Redesigning a minibinder for a bacterial transcriptional repressor

The target is a bacterial transcriptional repressor: MSCEDETAELLRQGGHKVTPQRLLILRALRHANGHVTAARIAEEVREQYPFVDVSTVYRTLDVLKRMRLVTGTDMGAGDAVFEWAAPRPHHHLICASCGDVAELGHSYLECLAERIRTDFEFAPDLHHFAIFGLCKECRGAESADDDAP

The starting binder, our first template, is: RSLYDKFLAKYEELKAKAEKYKNDPKMQKKIDKEALDAQYKFMQGLDEEDFKAVNDYMDSYDGTENSVEFMEEVLEFAEENGIAERLRRRAAAQ

This is the structural model for those sequences.
């Protein structure tokens, strides 16, 4: 199954209309290496659809965010940046000191999800977690103090 | 032949195929891809004003129709909003 076929299927499974402009936006987003702005996505889509504007891109990104296929965040540059989230659960460990990011496998959260389900009778949607803490390098600086008797 | 009439003719072809092969999942997927390609070509041929109108309609559409059925909705929108007439006039002026 091609990348285009997979993309169309994801939209349908979410209950959304498959349109050519949405497929072009999704392709541009999946081809991005890391974070990308809506303006950059619009530039790539305009190679096929010269009259597309950024509002079309934002509307599609909104749909994708509700489907949890995209994360969007304000990185302090004034424009939101977007990143393709894999269809599978996809989690991050983020160092609050230096900003380093590591991926956290979903298996680490399965016990948490089951405890929440049992204890709160709640079906958690653990699809994209960001867990803030200290990386090995930054923790080493603080751990030296913590080892003092 | 206008861009609108080409799109309409393709819709009628794909509608007939969808009925003929209604119990063939592989053919249904092929028909869906052809419907998406037809929509792509239709949009690509519109001037800026008509492109934006159709694009906004597609983005706001809150239905679950398959791609062939969605071609019908786009055709109806184009008729109701004067787009079909503009495309036919453009073709006649060639």
């Amino acid at each position: 199954m091609s990348c285009e076929d997979e993309t169309a299927e994801l939209l349908r499974q979410g209950g959304h209309k498959v349109t050519p402009q949405r497929l072009l936006i999704l392709r541009a987003l999946r081809h991005a290496n890391g974070h990308v702005t809506a303006a950059r996505i619009a530039e790539e889509v305009r190679e096929q659809y010269p009259f597309v504007d950024v509002s079309t891109v934002y509307r599609t990104l909104d749909v994708l965010k509700r489907m949890r296929l995209v994360t969007g965040t304000d990185m302090g540059a004034g424009d939101a940046v977007f990143e393709w989230a894999a269809p599978r659960p996809h989690h991050h460990l983020i160092c609050a000191s230096c900003g380093d990011v590591a991926e956290l496998g979903h298996s680490y959260l399965e016990c948490l999800a089951e405890r929440i389900r049992t204890d709160f009778e709640f079906a958690p949607d653990l699809h994209h977690f960001a867990i803030f803490g200290l990386c090995k390098e930054c923790r080493g600086a603080e751990s030296a103090d913590d080892d003092a008797p | 032949r206008s861009l609108y009439d080409k799109f309409l003719a393709k819709y009628e072809e794909l509608k007939a195929k969808a009925e003929k092969y209604k119990n063939d999942p592989k053919m249904q997927k092929k028909i869906d891809k052809e419907a998406l390609d037809a929509q792509y070509k239709f949009m690509q041929g519109l001037d800026e004003e008509d492109f934006k109108a159709v694009n906004d309609y597609m983005d706001s559409y809150d239905g679950t129709e398959n791609s062939v059925e969605f071609m019908e909705e786009v055709l109806e929108f184009a008729e109701e909003n004067g787009i079909a007439e503009r495309l036919r006039r453009r073709a006649a002026a060639q």

The effect of each swap is inferred from modelling, so structures and outcomes alike are computed, not measured.

Does swapping binder Asp47 to Trp and Phe70 to Gln improve the fit? Asp47 grazes target Phe51, and Phe70 rests against target Lys17. No, predicted binding is far worse, and the mutant has no reliable placement on the target, leaving no contacts to explain why.

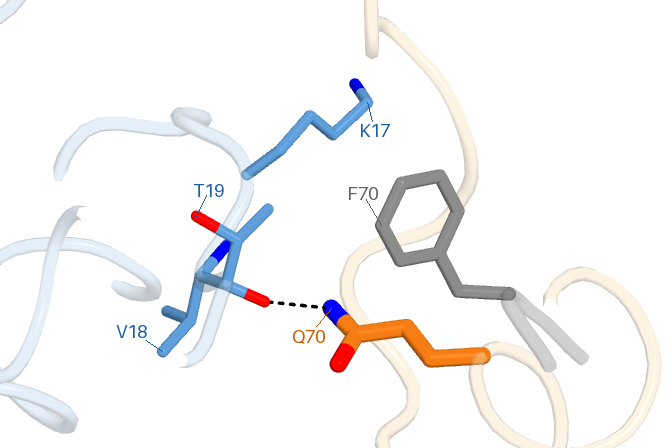
Binder Phe70 to Gln, with the old side chain gray, the new one orange, and target Lys17, Val18 and Thr19 blue. Dashes in these pictures mark polar contacts in a single prediction; a bond that most other predictions lack is treated as absent in the text.

Would a mutant with Lys33 to Tyr and Glu65 to Tyr be preferred over the template? The original residues form salt bridges with target Asp5 and Lys17, respectively. No, the template is predicted to bind better. Tyr33 only brushes target Glu4 and Asp5, and Tyr65 makes no lasting contact. Binder Tyr61 gains a backbone hydrogen bond to target Lys17, but that apparently cannot replace the lost charge pairs.

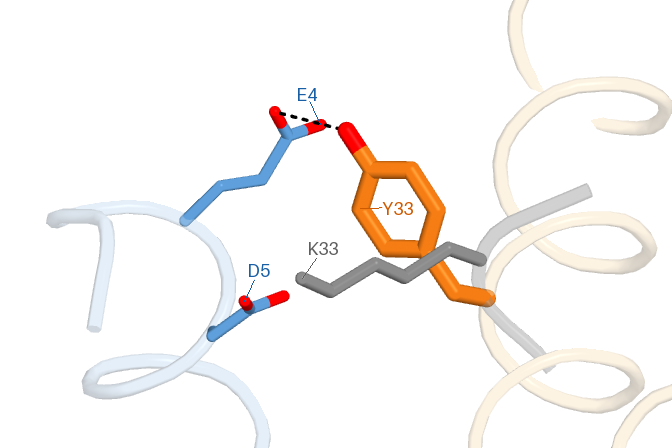
Binder Lys33 to Tyr, beside target Glu4 and Asp5.

Tyr40 to Phe, Glu48 to Asp and Gly63 to Met: keep or toss? Binder Tyr40 lies against target Pro20, Gln48 and Tyr49, hydrogen bonding with the latter two. Glu48 touches target Phe51, and Gly63 skims target Lys17. Toss; modelled binding is far worse, with no convincing bound arrangement. Losing the tyrosine hydroxyl may matter, but so may either other swap.

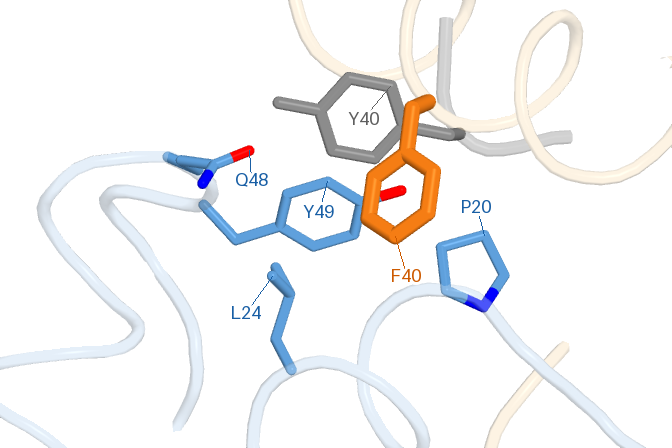
Binder Tyr40 to Phe, with target Pro20, Leu24, Gln48 and Tyr49.

How do binder Leu36 to Ala, Phe51 to Val and Phe70 to Glu affect recognition? Leu36 meets target Val18, the binder's Phe51 meets target Tyr49 and Phe51, and Phe70 meets target Lys17. Predicted recognition suffers badly, and no dependable complex emerges. Shrinking two hydrophobic side chains plausibly leaves the target's nonpolar surface poorly covered.

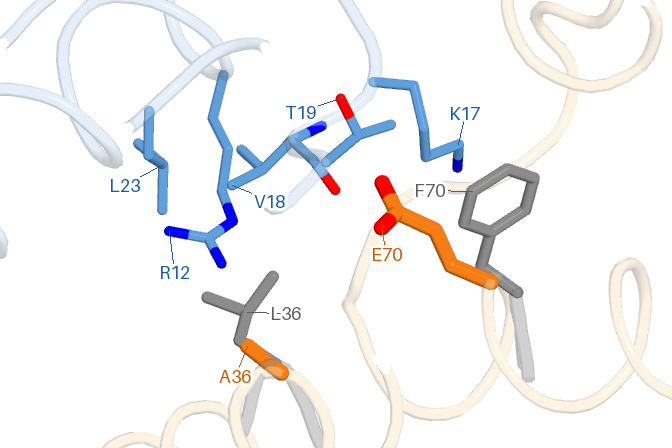
Binder Leu36 to Ala and Phe70 to Glu, overlaid on the template's pose, with target Arg12, Lys17, Val18, Thr19 and Leu23.

Should we prioritize Glu48 to Lys with Asp62 to Glu? Binder Glu48 leans on target Phe51, while loop residue Asp62 has no regular partner. There is no particular reason to; predicted binding is about the same. Lys48 still touches that ring, and Glu62 stays free. The contact at position 48 probably relies on the side chain's carbon stem more than its charge.

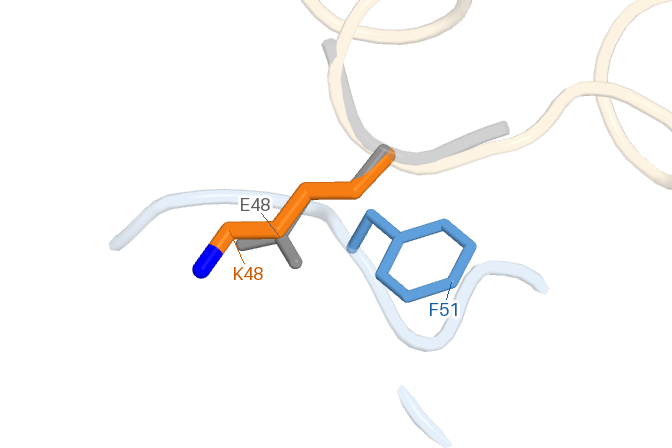
Binder Glu48 to Lys, beside target Phe51.

What do Lys29 to Pro, Leu36 to Thr and Met43 to Ala do to the interaction? All sit in the binder's second helix, where Lys29 grazes target Met1, Leu36 contacts target Val18 and Met43 contacts target Tyr49. They are predicted to loosen it greatly, leaving the binder's position uncertain. Proline may disturb the helix, and the smaller side chains offer less hydrophobic surface.

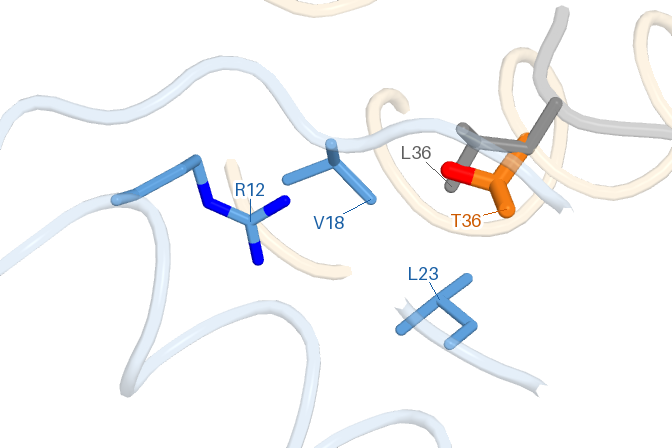
Binder Leu36 to Thr, with target Arg12, Val18 and Leu23.

Does Tyr40 to His with Asp62 to Glu improve complementarity? Binder Tyr40 sits among target Pro20, Gln48 and Tyr49, with a hydrogen bond to Gln48 and a backbone one to Tyr49; Asp62 is unengaged. Yes, predicted binding improves greatly, and this mutant becomes the template. His40 keeps those neighbors and hydrogen bonds to target Tyr49, though no longer to Gln48. Glu62 finds no partner, so the smaller polar ring may simply fit better, although neither swap is tested alone.

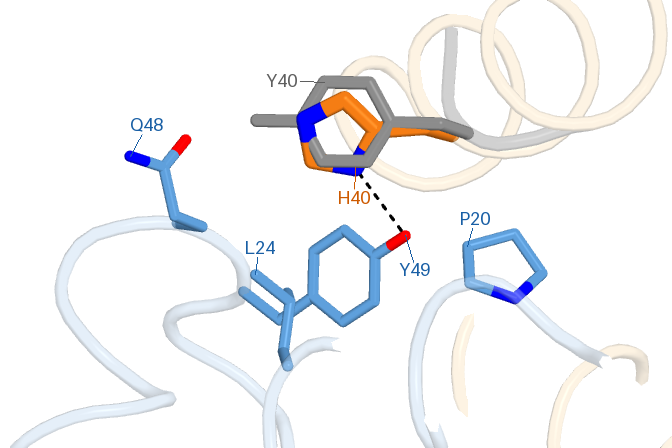
Binder Tyr40 to His, with target Pro20, Leu24, Gln48 and Tyr49.

Would a binder with Leu36 to Asn, Asp47 to Gln and Phe51 to Leu beat this template? Leu36 now touches target Val18 and Leu23, Asp47 skims target Phe51, and the binder's Phe51 nestles against target Tyr49, Phe51 and Val52. No, the template is expected to bind far better, and the mutant cannot be placed reliably. A polar amide facing hydrophobic residues and a missing aromatic ring are both plausible causes.

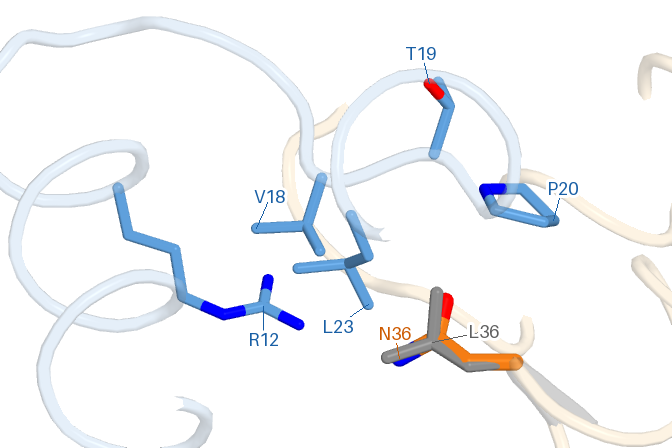
Binder Leu36 to Asn, overlaid on the template's pose, with target Arg12, Val18, Thr19, Pro20 and Leu23.

Binder Leu46 to Phe, Phe51 to Trp and Lys52 to Arg: keep or toss? Leu46 and Lys52 lightly touch target Phe51, part of the patch that the binder's Phe51 covers. Toss; computed binding drops sharply, and no trustworthy arrangement appears. The added bulk may crowd this patch.

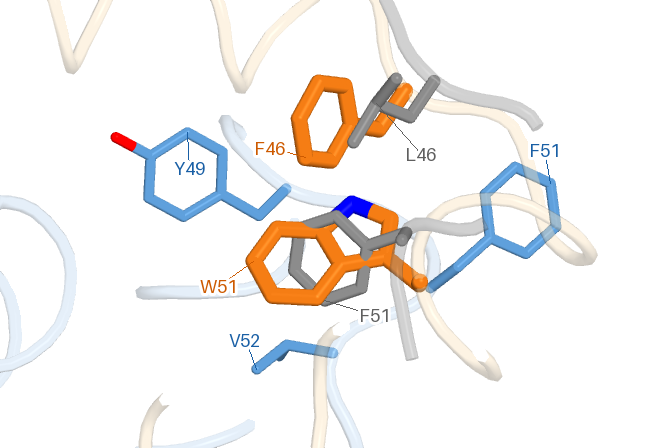
Binder Phe51 to Trp and Leu46 to Phe, with target Tyr49, Phe51 and Val52.

How does recognition respond to binder Gln39 to Val, Met43 to Ile and Phe51 to Arg? Gln39 rests on target Pro20, Met43 on target Tyr49, and Phe51 on target Tyr49, Phe51 and Val52. Predicted recognition suffers severely, with no credible complex. Arginine would bring charge to a greasy surface, and beta-branched valine and isoleucine may suit the helix less well.

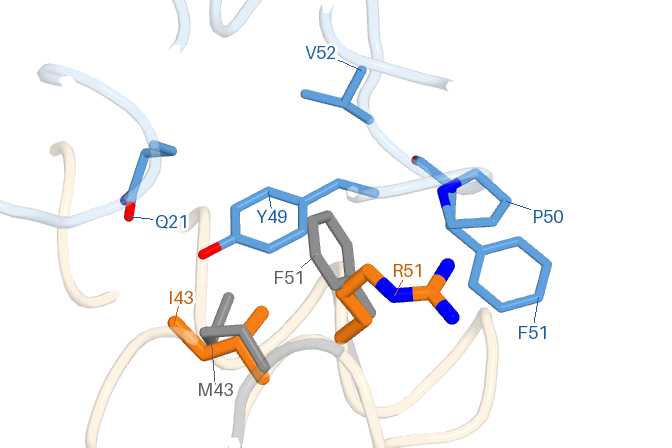
Binder Phe51 to Arg and Met43 to Ile, overlaid on the template's pose, with target Gln21, Tyr49, Pro50, Phe51 and Val52.

Should Asp32 to Ala with Glu48 to Asp be a priority? Binder Asp32 forms a salt bridge with target Arg12, and Glu48 lies against target Phe51. No; predicted binding falls steeply. Ala32 hardly reaches the arginine, while Asp48 still meets the ring. The lost salt bridge is a likely factor, though shortening residue 48 could also contribute.

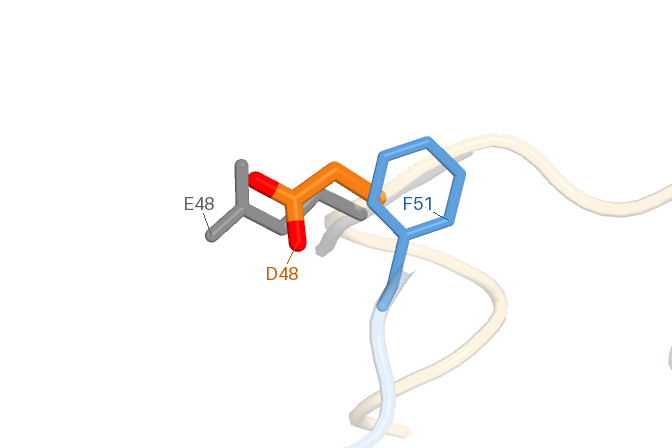
Binder Glu48 to Asp, beside target Phe51.

What happens to the interaction with Lys22 to Arg, His40 to Ala and Glu48 to Arg? Binder Lys22 has no stable contact, His40 engages target Pro20, Gln48 and Tyr49, and Glu48 touches target Phe51. The modelled interaction loosens greatly. Arg22 stays free and Arg48 retains the ring contact, but Ala40 reaches only target Pro20, and binder Asp59 loses its hydrogen bond to target Gln21. Alanine is probably too small to fill the histidine's place.

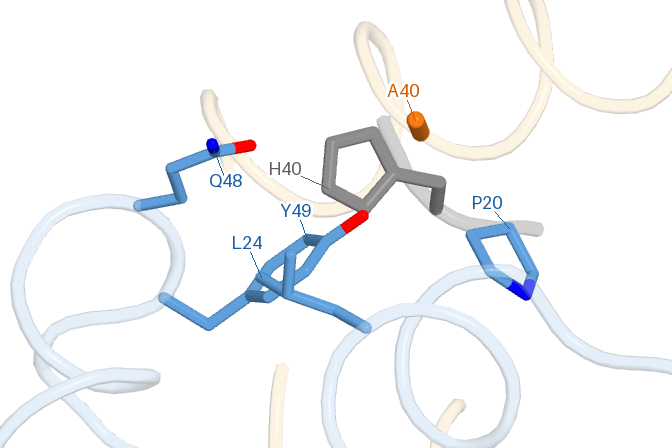
Binder His40 to Ala, with target Pro20, Leu24, Gln48 and Tyr49.

Do Asp56 to Arg and Tyr61 to Gly improve the fit? Binder Asp56 pairs with target Arg59, and Tyr61 lies along target Lys17. No, predicted binding is essentially unchanged, and the template stays. The salt bridge disappears and Gly61 only grazes the lysine, while binder Thr64 and Phe70 pick up contacts with target Gly15 and Thr19, respectively. Either these compensate or the old contacts contribute little.

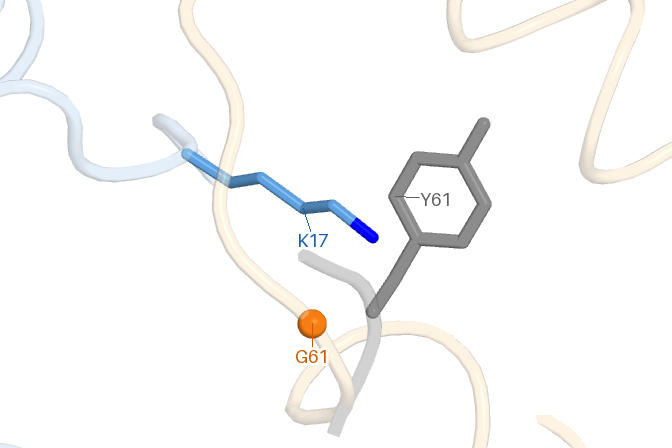
Binder Tyr61 to Gly, beside target Lys17.

Would Gln39 to Met with Asp59 to Gln be preferable to the template? Binder Gln39 touches target Pro20, while Asp59 hydrogen bonds to target Gln21 and pairs with target Arg59. No, the template is predicted to bind better. Met39 keeps the proline contact, Gln59 shifts to touch target Thr56 and hydrogen bond with target Thr60, and binder Phe70 reaches target Thr19. These neutral contacts seem a poor trade for the salt bridge.

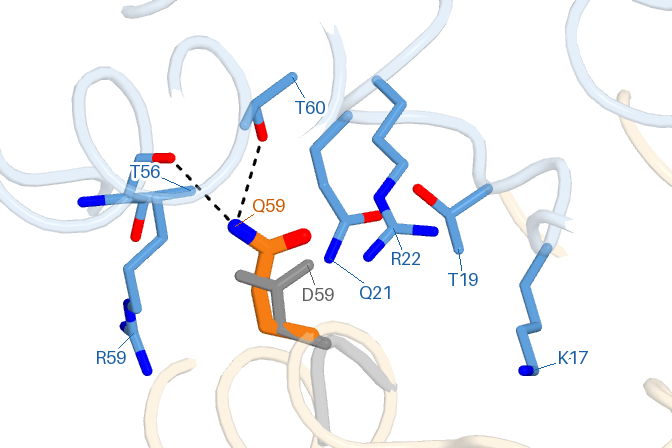
Binder Asp59 to Gln, with target Lys17, Thr19, Gln21, Arg22, Thr56, Arg59 and Thr60.

Glu48 to Lys and Met58 to Phe: keep or toss? In the binder's third helix, Glu48 meets target Phe51, and Met58 meets target Pro20 and Gln21. Toss; predicted binding worsens. Both new residues preserve those contacts, and Phe58 adds target Thr19, so the contacts do not explain the decline. A rigid ring may fit less comfortably than flexible methionine.

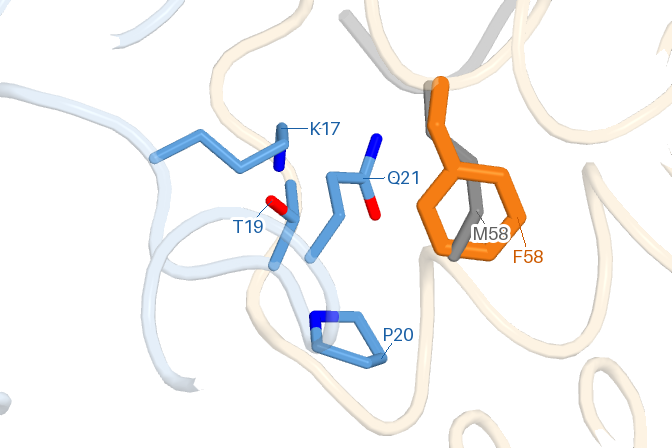
Binder Met58 to Phe, with target Lys17, Thr19, Pro20 and Gln21.

What do Glu48 to Lys, Tyr61 to Ser and Phe70 to Asp mean for recognition? Binder Glu48 touches target Phe51, and both aromatic residues rest against target Lys17. Predicted recognition improves, making this mutant the template. Lys48 keeps its ring contact, while target Lys17 gains a hydrogen bond with binder Ser61 and salt bridges with binder Asp70 and Glu73. The backbones of binder Gly63 and target Gly15 also hydrogen bond, though binder Asp59 loses its bond to target Gln21. Polar, acidic surroundings probably suit the target's positive lysine better than rings do, but no single swap can take the credit.

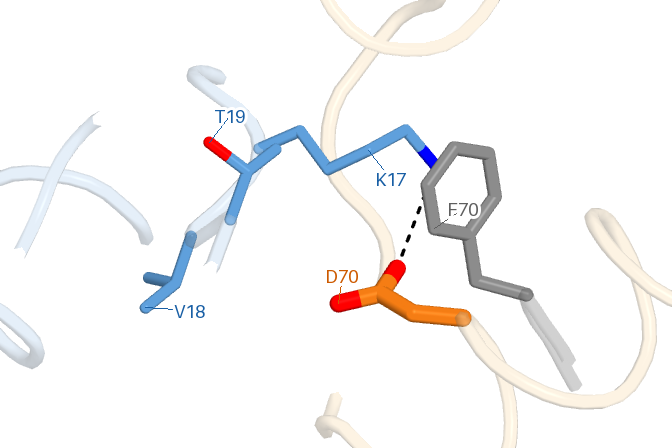
Binder Phe70 to Asp, with target Lys17, Val18 and Thr19.

That mutant is the best overall, with far better predicted binding than the start. It carries Tyr40 to His, Glu48 to Lys, Tyr61 to Ser, Asp62 to Glu and Phe70 to Asp: RSLYDKFLAKYEELKAKAEKYKNDPKMQKKIDKEALDAQHKFMQGLDKEDFKAVNDYMDSSEGTENSVEDMEEVLEFAEENGIAERLRRRAAAQ

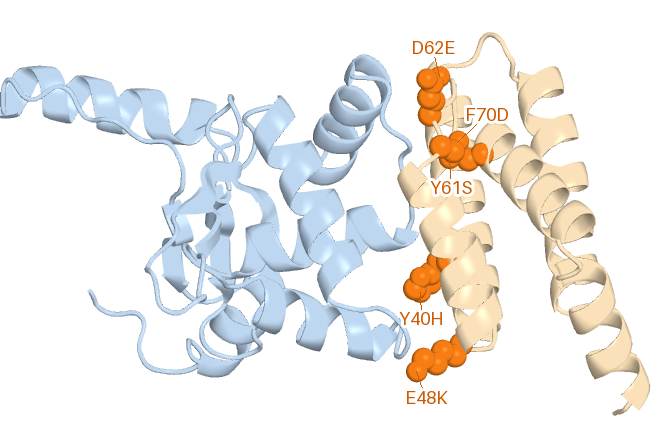
The final complex, with the target pale blue, the binder pale orange and side chains that differ from the start as orange spheres.

For this target, the predictions favor a hydrophobic center: binder Leu36 against target Val18 and Leu23, Met43 against target Tyr49, and binder Phe51 against target Tyr49, Phe51 and Val52. Alongside, they favor a compact, hydrogen-bonding histidine at binder position 40 and a flexible methionine at 58. Around that center they favor matched charges, with binder Asp32 facing target Arg12, Lys33 facing target Asp5, Asp59 facing target Arg22 and Arg59, and Asp70 and Glu73 joining polar Ser61 around target Lys17.

Binder position 48 accepts glutamate or lysine, and 56 appears tolerant. Since every mutant combines swaps, the cautions are inferences: avoid shrinking the central hydrophobic residues or making them polar, adding bulk at binder positions 51 or 58, and removing the charges at 32, 33 or 59.